# Minibinder design against an alphaproteobacterial YdhG-like domain-containing protein

Target sequence: MLRDFPVLFETLKTLMLNAAPNMAVETASDGCLTVKTRWIEARTGEPAWFGWIAIKKSYVAYHLLPLYSLPELNALVPASLEKKRQGKTCFAFKKADEALLEDLRALTLDLAEKEADLRAAIGQVSPILRS

Starting binder, 83 residues: SILKELIDETETFIASSIRTYHELLFAYTQLPDEDDEEEDEDNDFNKKETRIINSLERFFDSLINRAKSLLAFLEKKLAEEEQ

Co-folded model of the target and the binder:
């Protein structure tokens, strides 16, 4: 009998990468994926976190970091996903649920499309200081 | 101008704090799962993970919100100075 978590991990990995083609894979290994922006945060000198996926003992973790960086984006999280969420950014899945995964895809896509707002919130110099 | 410098430093502090939070959260989840973890009947996360995730988020929320309040104050002072 195959373990569900490696298959679920690969499903979630494919889902995130397809929904966020404007982002870059930083790390891809067995049971761990990190995804960051293609631009550099001006104030930290590093690519910004977009998301990550990791196999844990009892679930597969799926994180969307813009939900912390831009709190107004939490309005995009559907009620179905709230049941799987801890804090702002972490979602836990034990099995593939087609409806939940479609909701997750839509959320991931919406957040990836907010790239310009994310960039403005995370790493921009104050407009006052730029002039 | 001292106000412009303080605004810049405060914005840098906020950006750095957000990044530090994300780095610590990721690092925590890379730690090996413990054998004696309690199962939380109300969600998929165990009680220890729930407590740590919530505590980390609350700490950085408080820190960053205080820094954003300071930033708003400094920006108001700068606007008053430039009138």

The binder lays two helices across the target. Helix 1 runs from the target's Arg43 loop over Tyr68, Trp49 and Trp52, while the connecting loop meets target Lys56 and Lys57. Helix 2 returns past target Tyr59, Gln86 and Lys88. All structures and binding changes here are computed predictions, not experimental observations.

1. Glu34Met/Asp61Gly replaces a loop glutamate grazing target Lys57 and a helix 2 aspartate bonded to target Tyr68 and Lys88. Seemingly, this variant's predicted affinity is lower than that of the starting design, which remains the running best. Met34 makes no lasting contact, and Gly61 loses both bonds and may also loosen the helix.

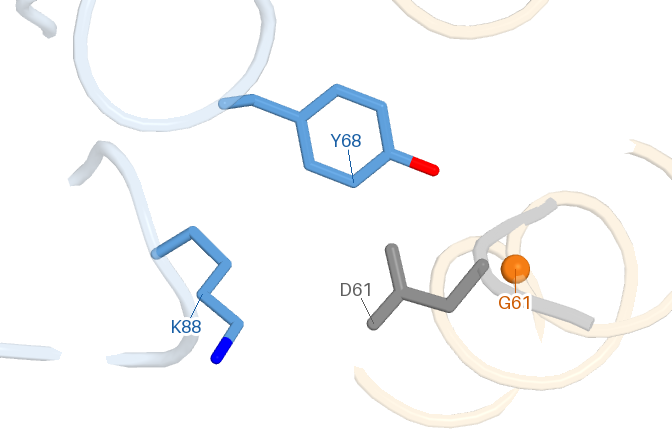
Asp61Gly beside target Tyr68 and Lys88, with the old side chain gray, the new one orange and target residues blue. Each close-up shows one of several predicted models, with close polar atoms joined by dashes; the text goes by what most predictions agree on, which may be fewer bonds.

2. Glu49Ala/Asp61Tyr swaps two helix 2 acids, one hydrogen-bonded to target Tyr59, the other engaging target Tyr68 and Lys88. With both applied, predicted binding is sharply reduced. Ala49 loses contact, and Tyr61 keeps only a backbone hydrogen bond to Tyr68. Removing two polar anchors probably explains the drop.

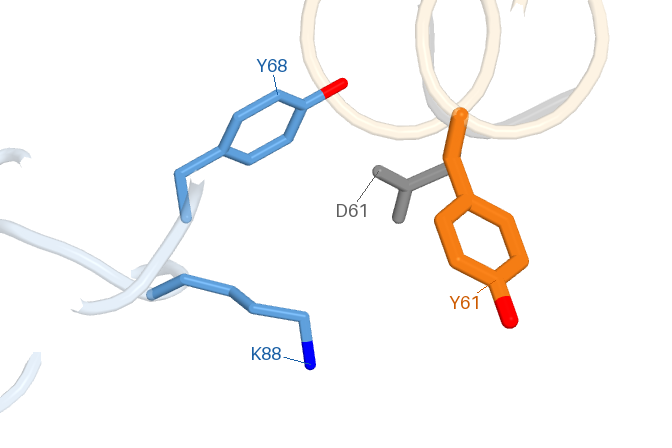
Asp61Tyr with target Tyr68 and Lys88.

3. Arg19Lys/Glu75Asn changes a helix 1 arginine salt-bridged to target Glu41 and a helix 2 residue outside the interface. What the pair does, basically, is leave modelled binding as it was. Lys19 pairs with target Glu46 instead, so one salt bridge may substitute for the other.

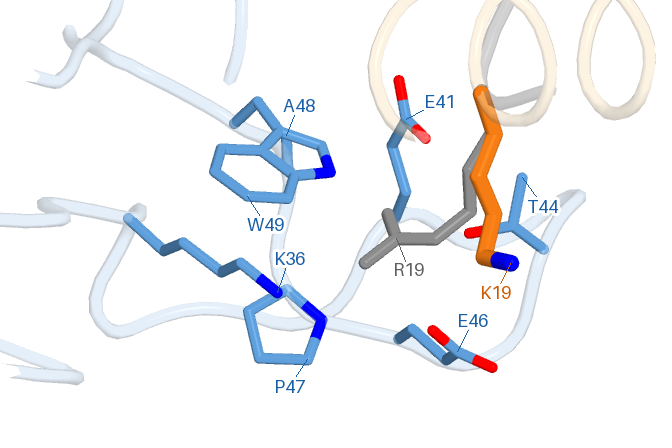
Arg19Lys near target Glu41, Thr44 and Glu46.

4. His22Trp/Glu34Ala alters a helix 1 histidine resting against target Trp49, Leu65 and Tyr68, plus the loop glutamate near target Lys57. Carrying both, the binder is predicted to bind far worse than the running best. Ala34 has no stable partner, while Trp22 leaves Tyr68 and reaches target residues including Trp52 and His63. Its bulk may shift helix 1, as distant contacts with target Ile128 and Leu129 disappear.

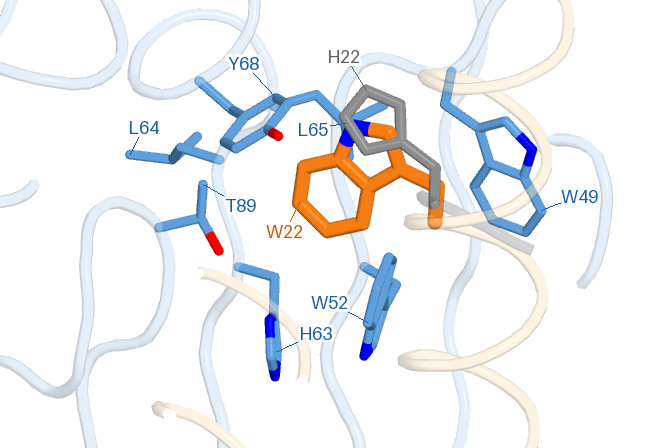
His22Trp among target Trp49, Trp52, His63, Leu65 and Tyr68.

5. Phe45Tyr/Glu57Asn changes helix 2, where Phe45 touches target Tyr59, Gln86, Cys90 and Ala92, and Glu57 grips the side chain and backbone of target Lys88. Computed affinity is lower than that of the running best. Tyr45 loses Ala92, and Asn57 touches Lys88 without either bond, probably because it is shorter and uncharged.

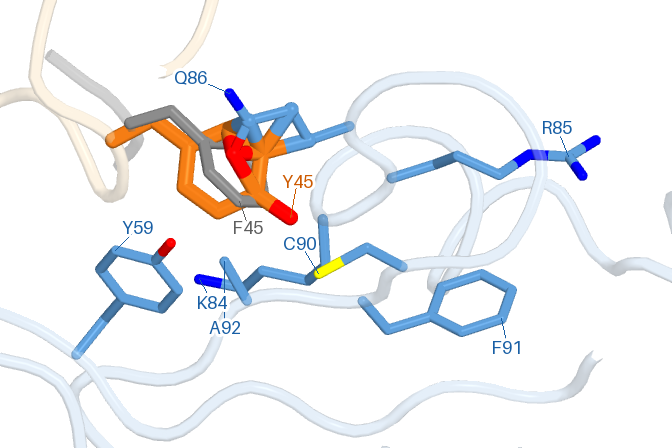
Phe45Tyr with target Tyr59, Gln86, Cys90 and Ala92.

6. Ala15Ser/Phe26Glu alters helix 1, where Ala15 meets target Arg43 and Phe26 nestles against target Cys32, Thr34, Trp49 and Trp52. With these swaps applied, predicted binding is greatly reduced. Ser15 keeps its contact, and Glu26 hydrogen-bonds to Thr34 while still touching both tryptophans. Burying a charge against those rings is the likely cost.

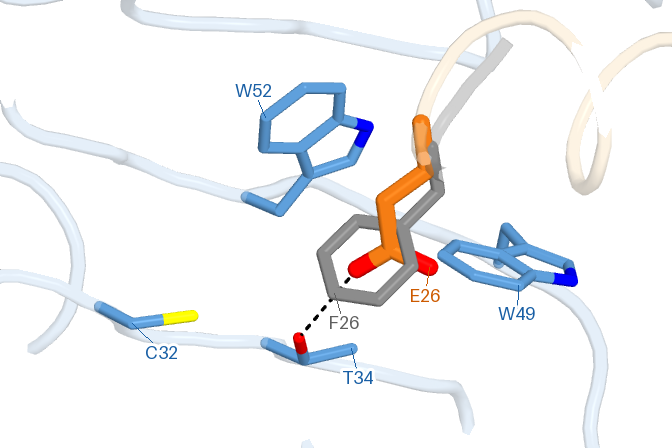
Phe26Glu against target Cys32, Thr34, Trp49 and Trp52.

7. Ala15Gly/Ser16Pro replaces helix 1 neighbors that touch target Arg43 and skim target Thr44, respectively. What this does is reduce modelled binding. Pro16 now meets Arg43, but binder Asp8, Glu11 and Gly15 each lose an interaction with it. Glycine and proline both tend to destabilize helices, which may account for this.

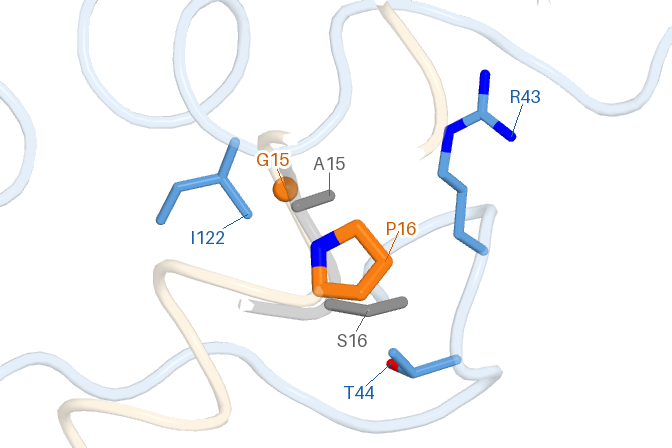
Ala15Gly/Ser16Pro near target Arg43, Thr44 and Ile122.

8. Ala15Val/Phe45Tyr enlarges the alanine beside target Arg43 and the ring beside target Tyr59 and Gln86. Carrying both, the binder is expected to bind like the running best. Val15 adds target Ile122, while Tyr45 retains only Gln86. Unless these effects cancel, Glu57Asn looks the costlier swap in design 5.

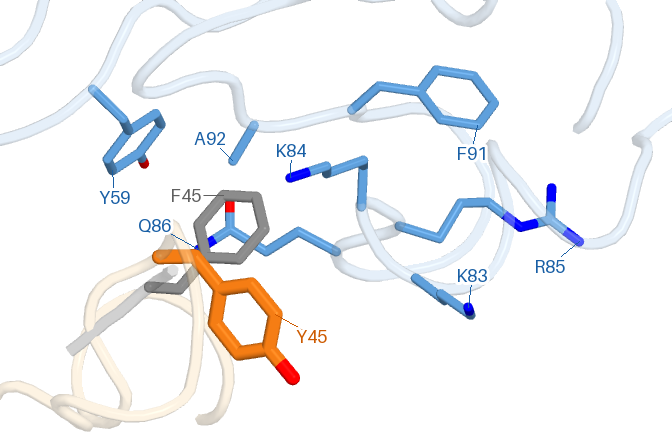
Phe45Tyr beside target Tyr59, Gln86 and Ala92.

9. Tyr21Asn/Asp44Glu changes a helix 1 ring lying on target Tyr68 and a helix 2 acid contacting target Lys84, Ala92 and Lys94. Predicted affinity seems about the same as that of the running best. Asn21 still meets Tyr68 and Glu44 preserves the salt bridge to Lys84, which apparently suffices.

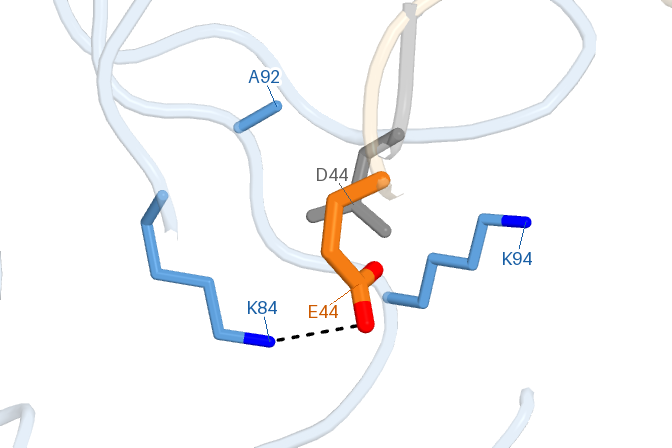
Asp44Glu with target Lys84, Ala92 and Lys94.

10. Glu49Leu/Glu75Ile replaces the acid hydrogen-bonded to target Tyr59 and the one outside the interface. With the pair applied, computed binding is reduced. Neither new side chain holds a target contact. The lost Tyr59 bond is the likelier cause, since position 75 tolerates a change in design 3.

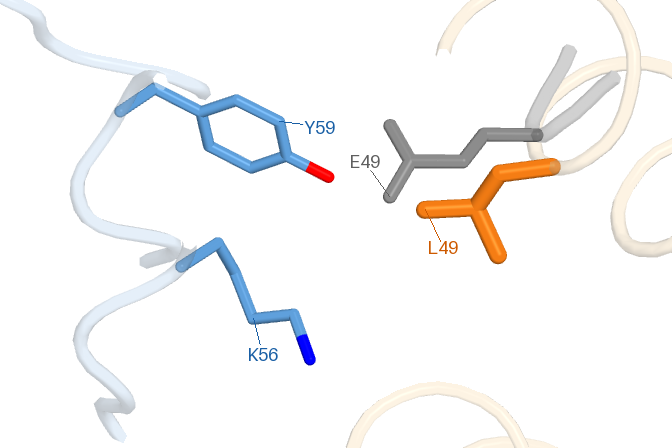
Glu49Leu near target Lys56 and Tyr59.

11. Tyr21Trp/Thr29Gln enlarges two helix 1 residues, the first touching target Tyr68, the second target Trp52 and Lys56. The swaps basically leave predicted binding as it was. Those contacts persist, and Gln29 adds hydrogen bonds to target Tyr59, His63 and Gln86. These may only repay the cost of stripping water from the polar groups.

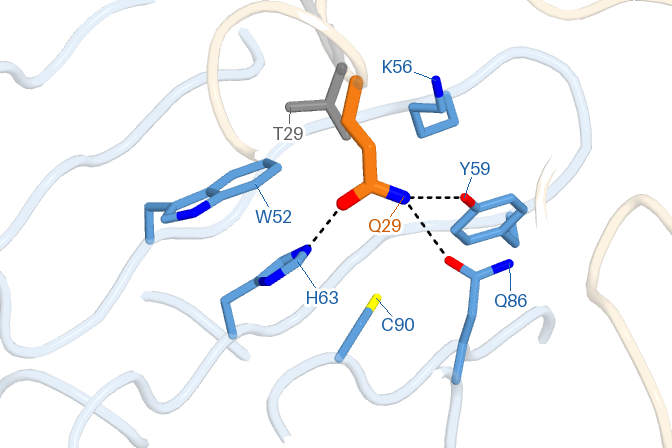
Thr29Gln among target Trp52, Lys56, Tyr59, His63 and Gln86.

12. Asp33Asn/Glu57Gln neutralizes a loop acid paired with target Lys56 and the helix 2 acid paired with target Lys88. Carrying these amides, the binder is predicted to bind worse than the running best. Both salt bridges vanish, as does the one from binder Asp61 to Lys88. Gln57 keeps its bond to the Lys88 backbone, suggesting that charge matters beyond shape.

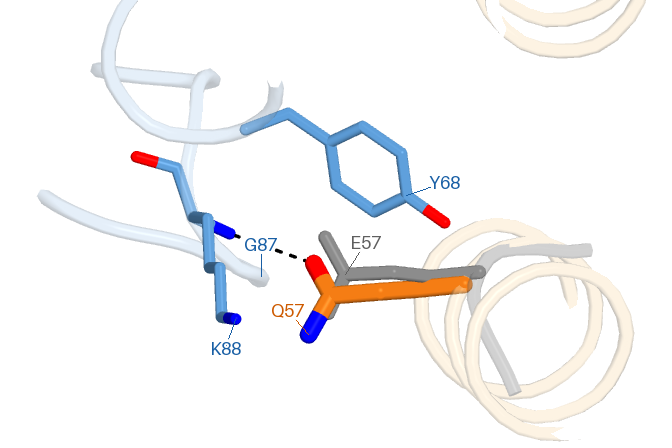
Glu57Gln with target Tyr68, Gly87 and Lys88.

13. Asn46Met/Glu49Asp replaces a helix 2 asparagine with no regular partner and shortens the acid bonded to target Tyr59. This variant's predicted affinity is higher, and it becomes the running best. Met46 lies against target Tyr59, Ala92 and Lys94, with a backbone hydrogen bond to target Gln86. Asp49 keeps Tyr59 and adds a salt bridge to target Lys56. Either the added packing or the charge pair could be responsible.

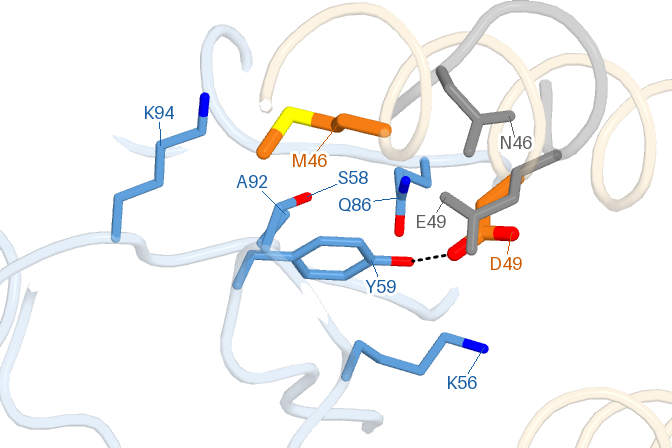
Asn46Met/Glu49Asp with target Lys56, Tyr59, Gln86, Ala92 and Lys94.

14. Asp42Leu/Phe60Trp, made on this new running best, changes helix 2 residues at the margins: Asp42 brushes target Ser58 and Lys94, and Phe60 brushes target Tyr68. With both applied, modelled binding is maintained. Trp60 stays peripheral. Leu42 engages target Lys57 and Ser58, a gain perhaps offset by binder Met46 losing target Ala92.

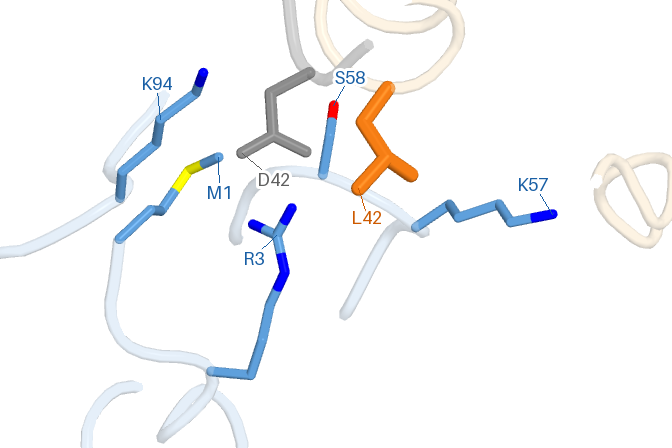
Asp42Leu near target Lys57, Ser58 and Lys94.

15. Lys4Arg/Glu5Val alters the start of helix 1, where Lys4 grazes target Ile128 and Glu5 has no lasting contact. What this does is leave expected binding essentially unchanged. The new residues engage no further, probably because they lie at the edge of the site.

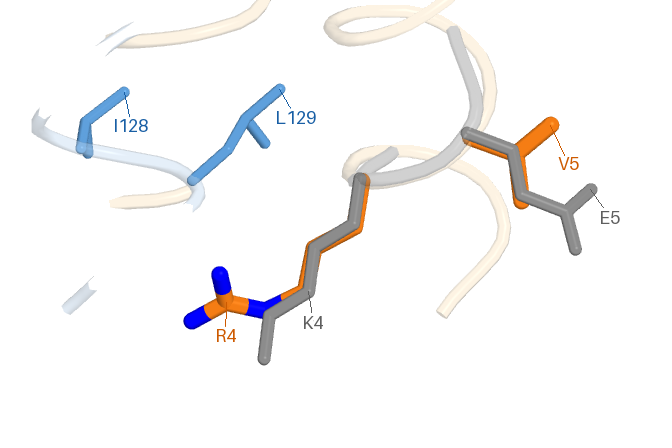
Lys4Arg/Glu5Val with target Ile128 and Leu129.

16. Arg19Gln/Thr29Ser replaces the arginine bonded to target Glu41 and Pro47 and the threonine against target Trp52 and Lys56. Carrying both, the binder is predicted to bind like the running best. Ser29 keeps Trp52, while Gln19 only skims its neighbors. The arginine's bonds may be worth little overall, possibly because target Lys36 repels it.

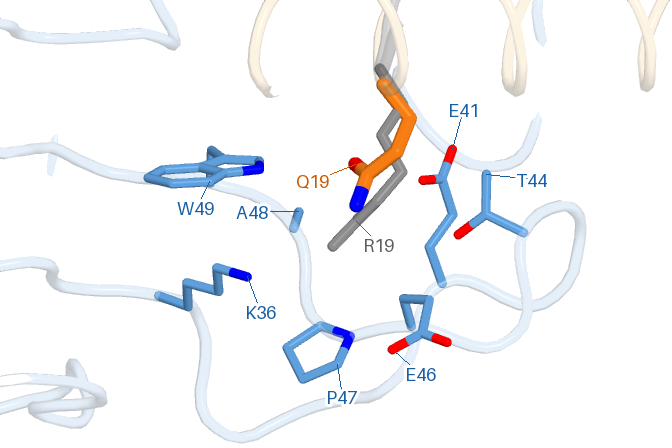
Arg19Gln near target Lys36, Glu41, Glu46 and Pro47.

17. Asp8Phe/Asp49Leu swaps a helix 1 acid paired with target Arg43 and the acid bonded to target Lys56 and Tyr59. Computed affinity is far lower than that of the running best. Phe8 and Leu49 still touch Arg43 and Tyr59, respectively, but both salt bridges and the Tyr59 hydrogen bond are gone. Nonpolar contact is apparently a poor substitute.

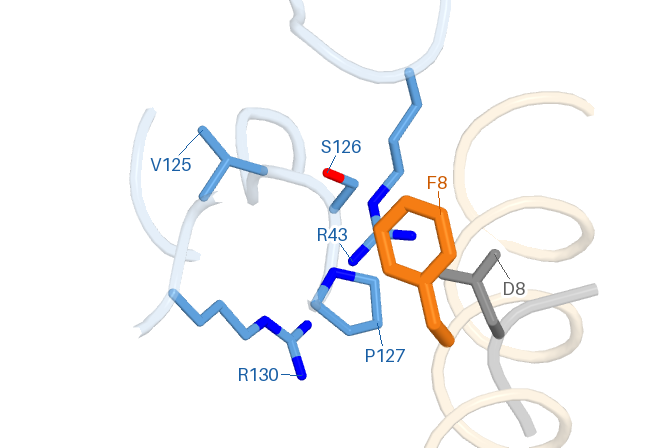
Asp8Phe with target Arg43, Val125 and Ser126.

18. His22Glu/Asp33Glu changes the histidine against target Trp49, Leu65 and Tyr68, and the loop aspartate, which in the running best only rests on target Lys57. With both applied, predicted binding is enhanced, and the pair is kept. Glu22 retains Trp49 and Leu65, while Glu33 forms a salt bridge to target Lys56 and a hydrogen bond to the Lys57 backbone. Glu33's longer reach plausibly helps, though neither swap is tested alone.

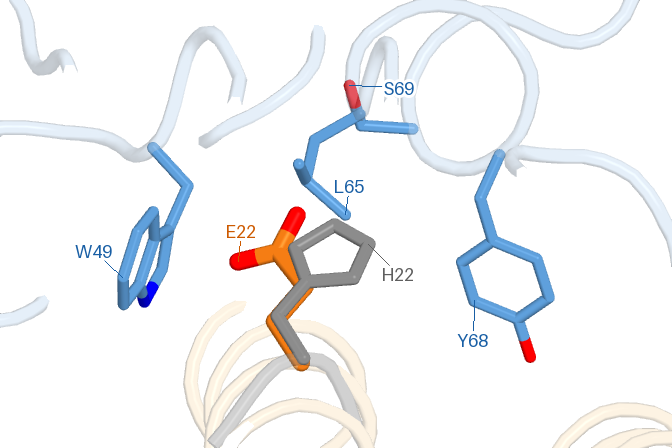
His22Glu beside target Trp49, Leu65 and Tyr68.

The best design overall carries His22Glu/Asp33Glu/Asn46Met/Glu49Asp. It has a confidently modelled interface and is predicted to bind better than the start.

Final sequence: SILKELIDETETFIASSIRTYEELLFAYTQLPEEDDEEEDEDNDFMKKDTRIINSLERFFDSLINRAKSLLAFLEKKLAEEEQ

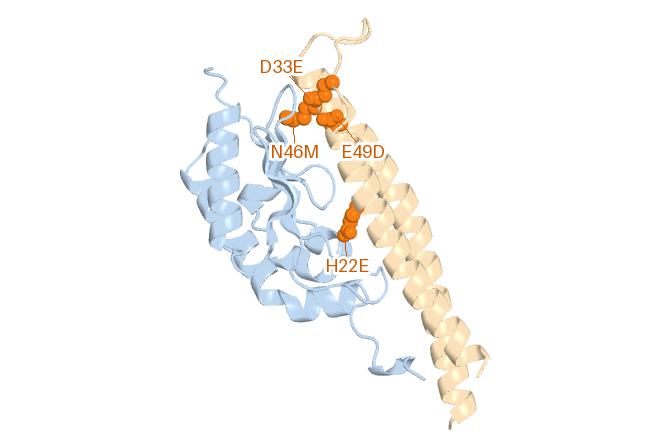
The final complex, with the target pale blue, the binder pale orange and side chains that differ from the start as orange spheres.

Against this target, the predictions favor acidic side chains around a nonpolar center, although paired swaps leave each position's share uncertain. The acids belong at binder position 8, facing target Arg43; at 33 and 49, facing target Lys56; and at 57 and 61, facing target Lys88. The best combination has glutamate at 33 and aspartate at 49, which also hydrogen-bonds to target Tyr59. For packing, it uses binder Phe26 against target Trp49 and Trp52, and binder Met46 against target Tyr59 and Lys94.

Binder positions 19, 21, 29 and 44 appear tolerant, and extra contacts alone do not ensure better predicted binding. The predictions argue against making the anchoring acids neutral or hydrophobic, placing a charge at 26, crowding 22 with tryptophan, and putting glycine and proline in the middle of helix 1.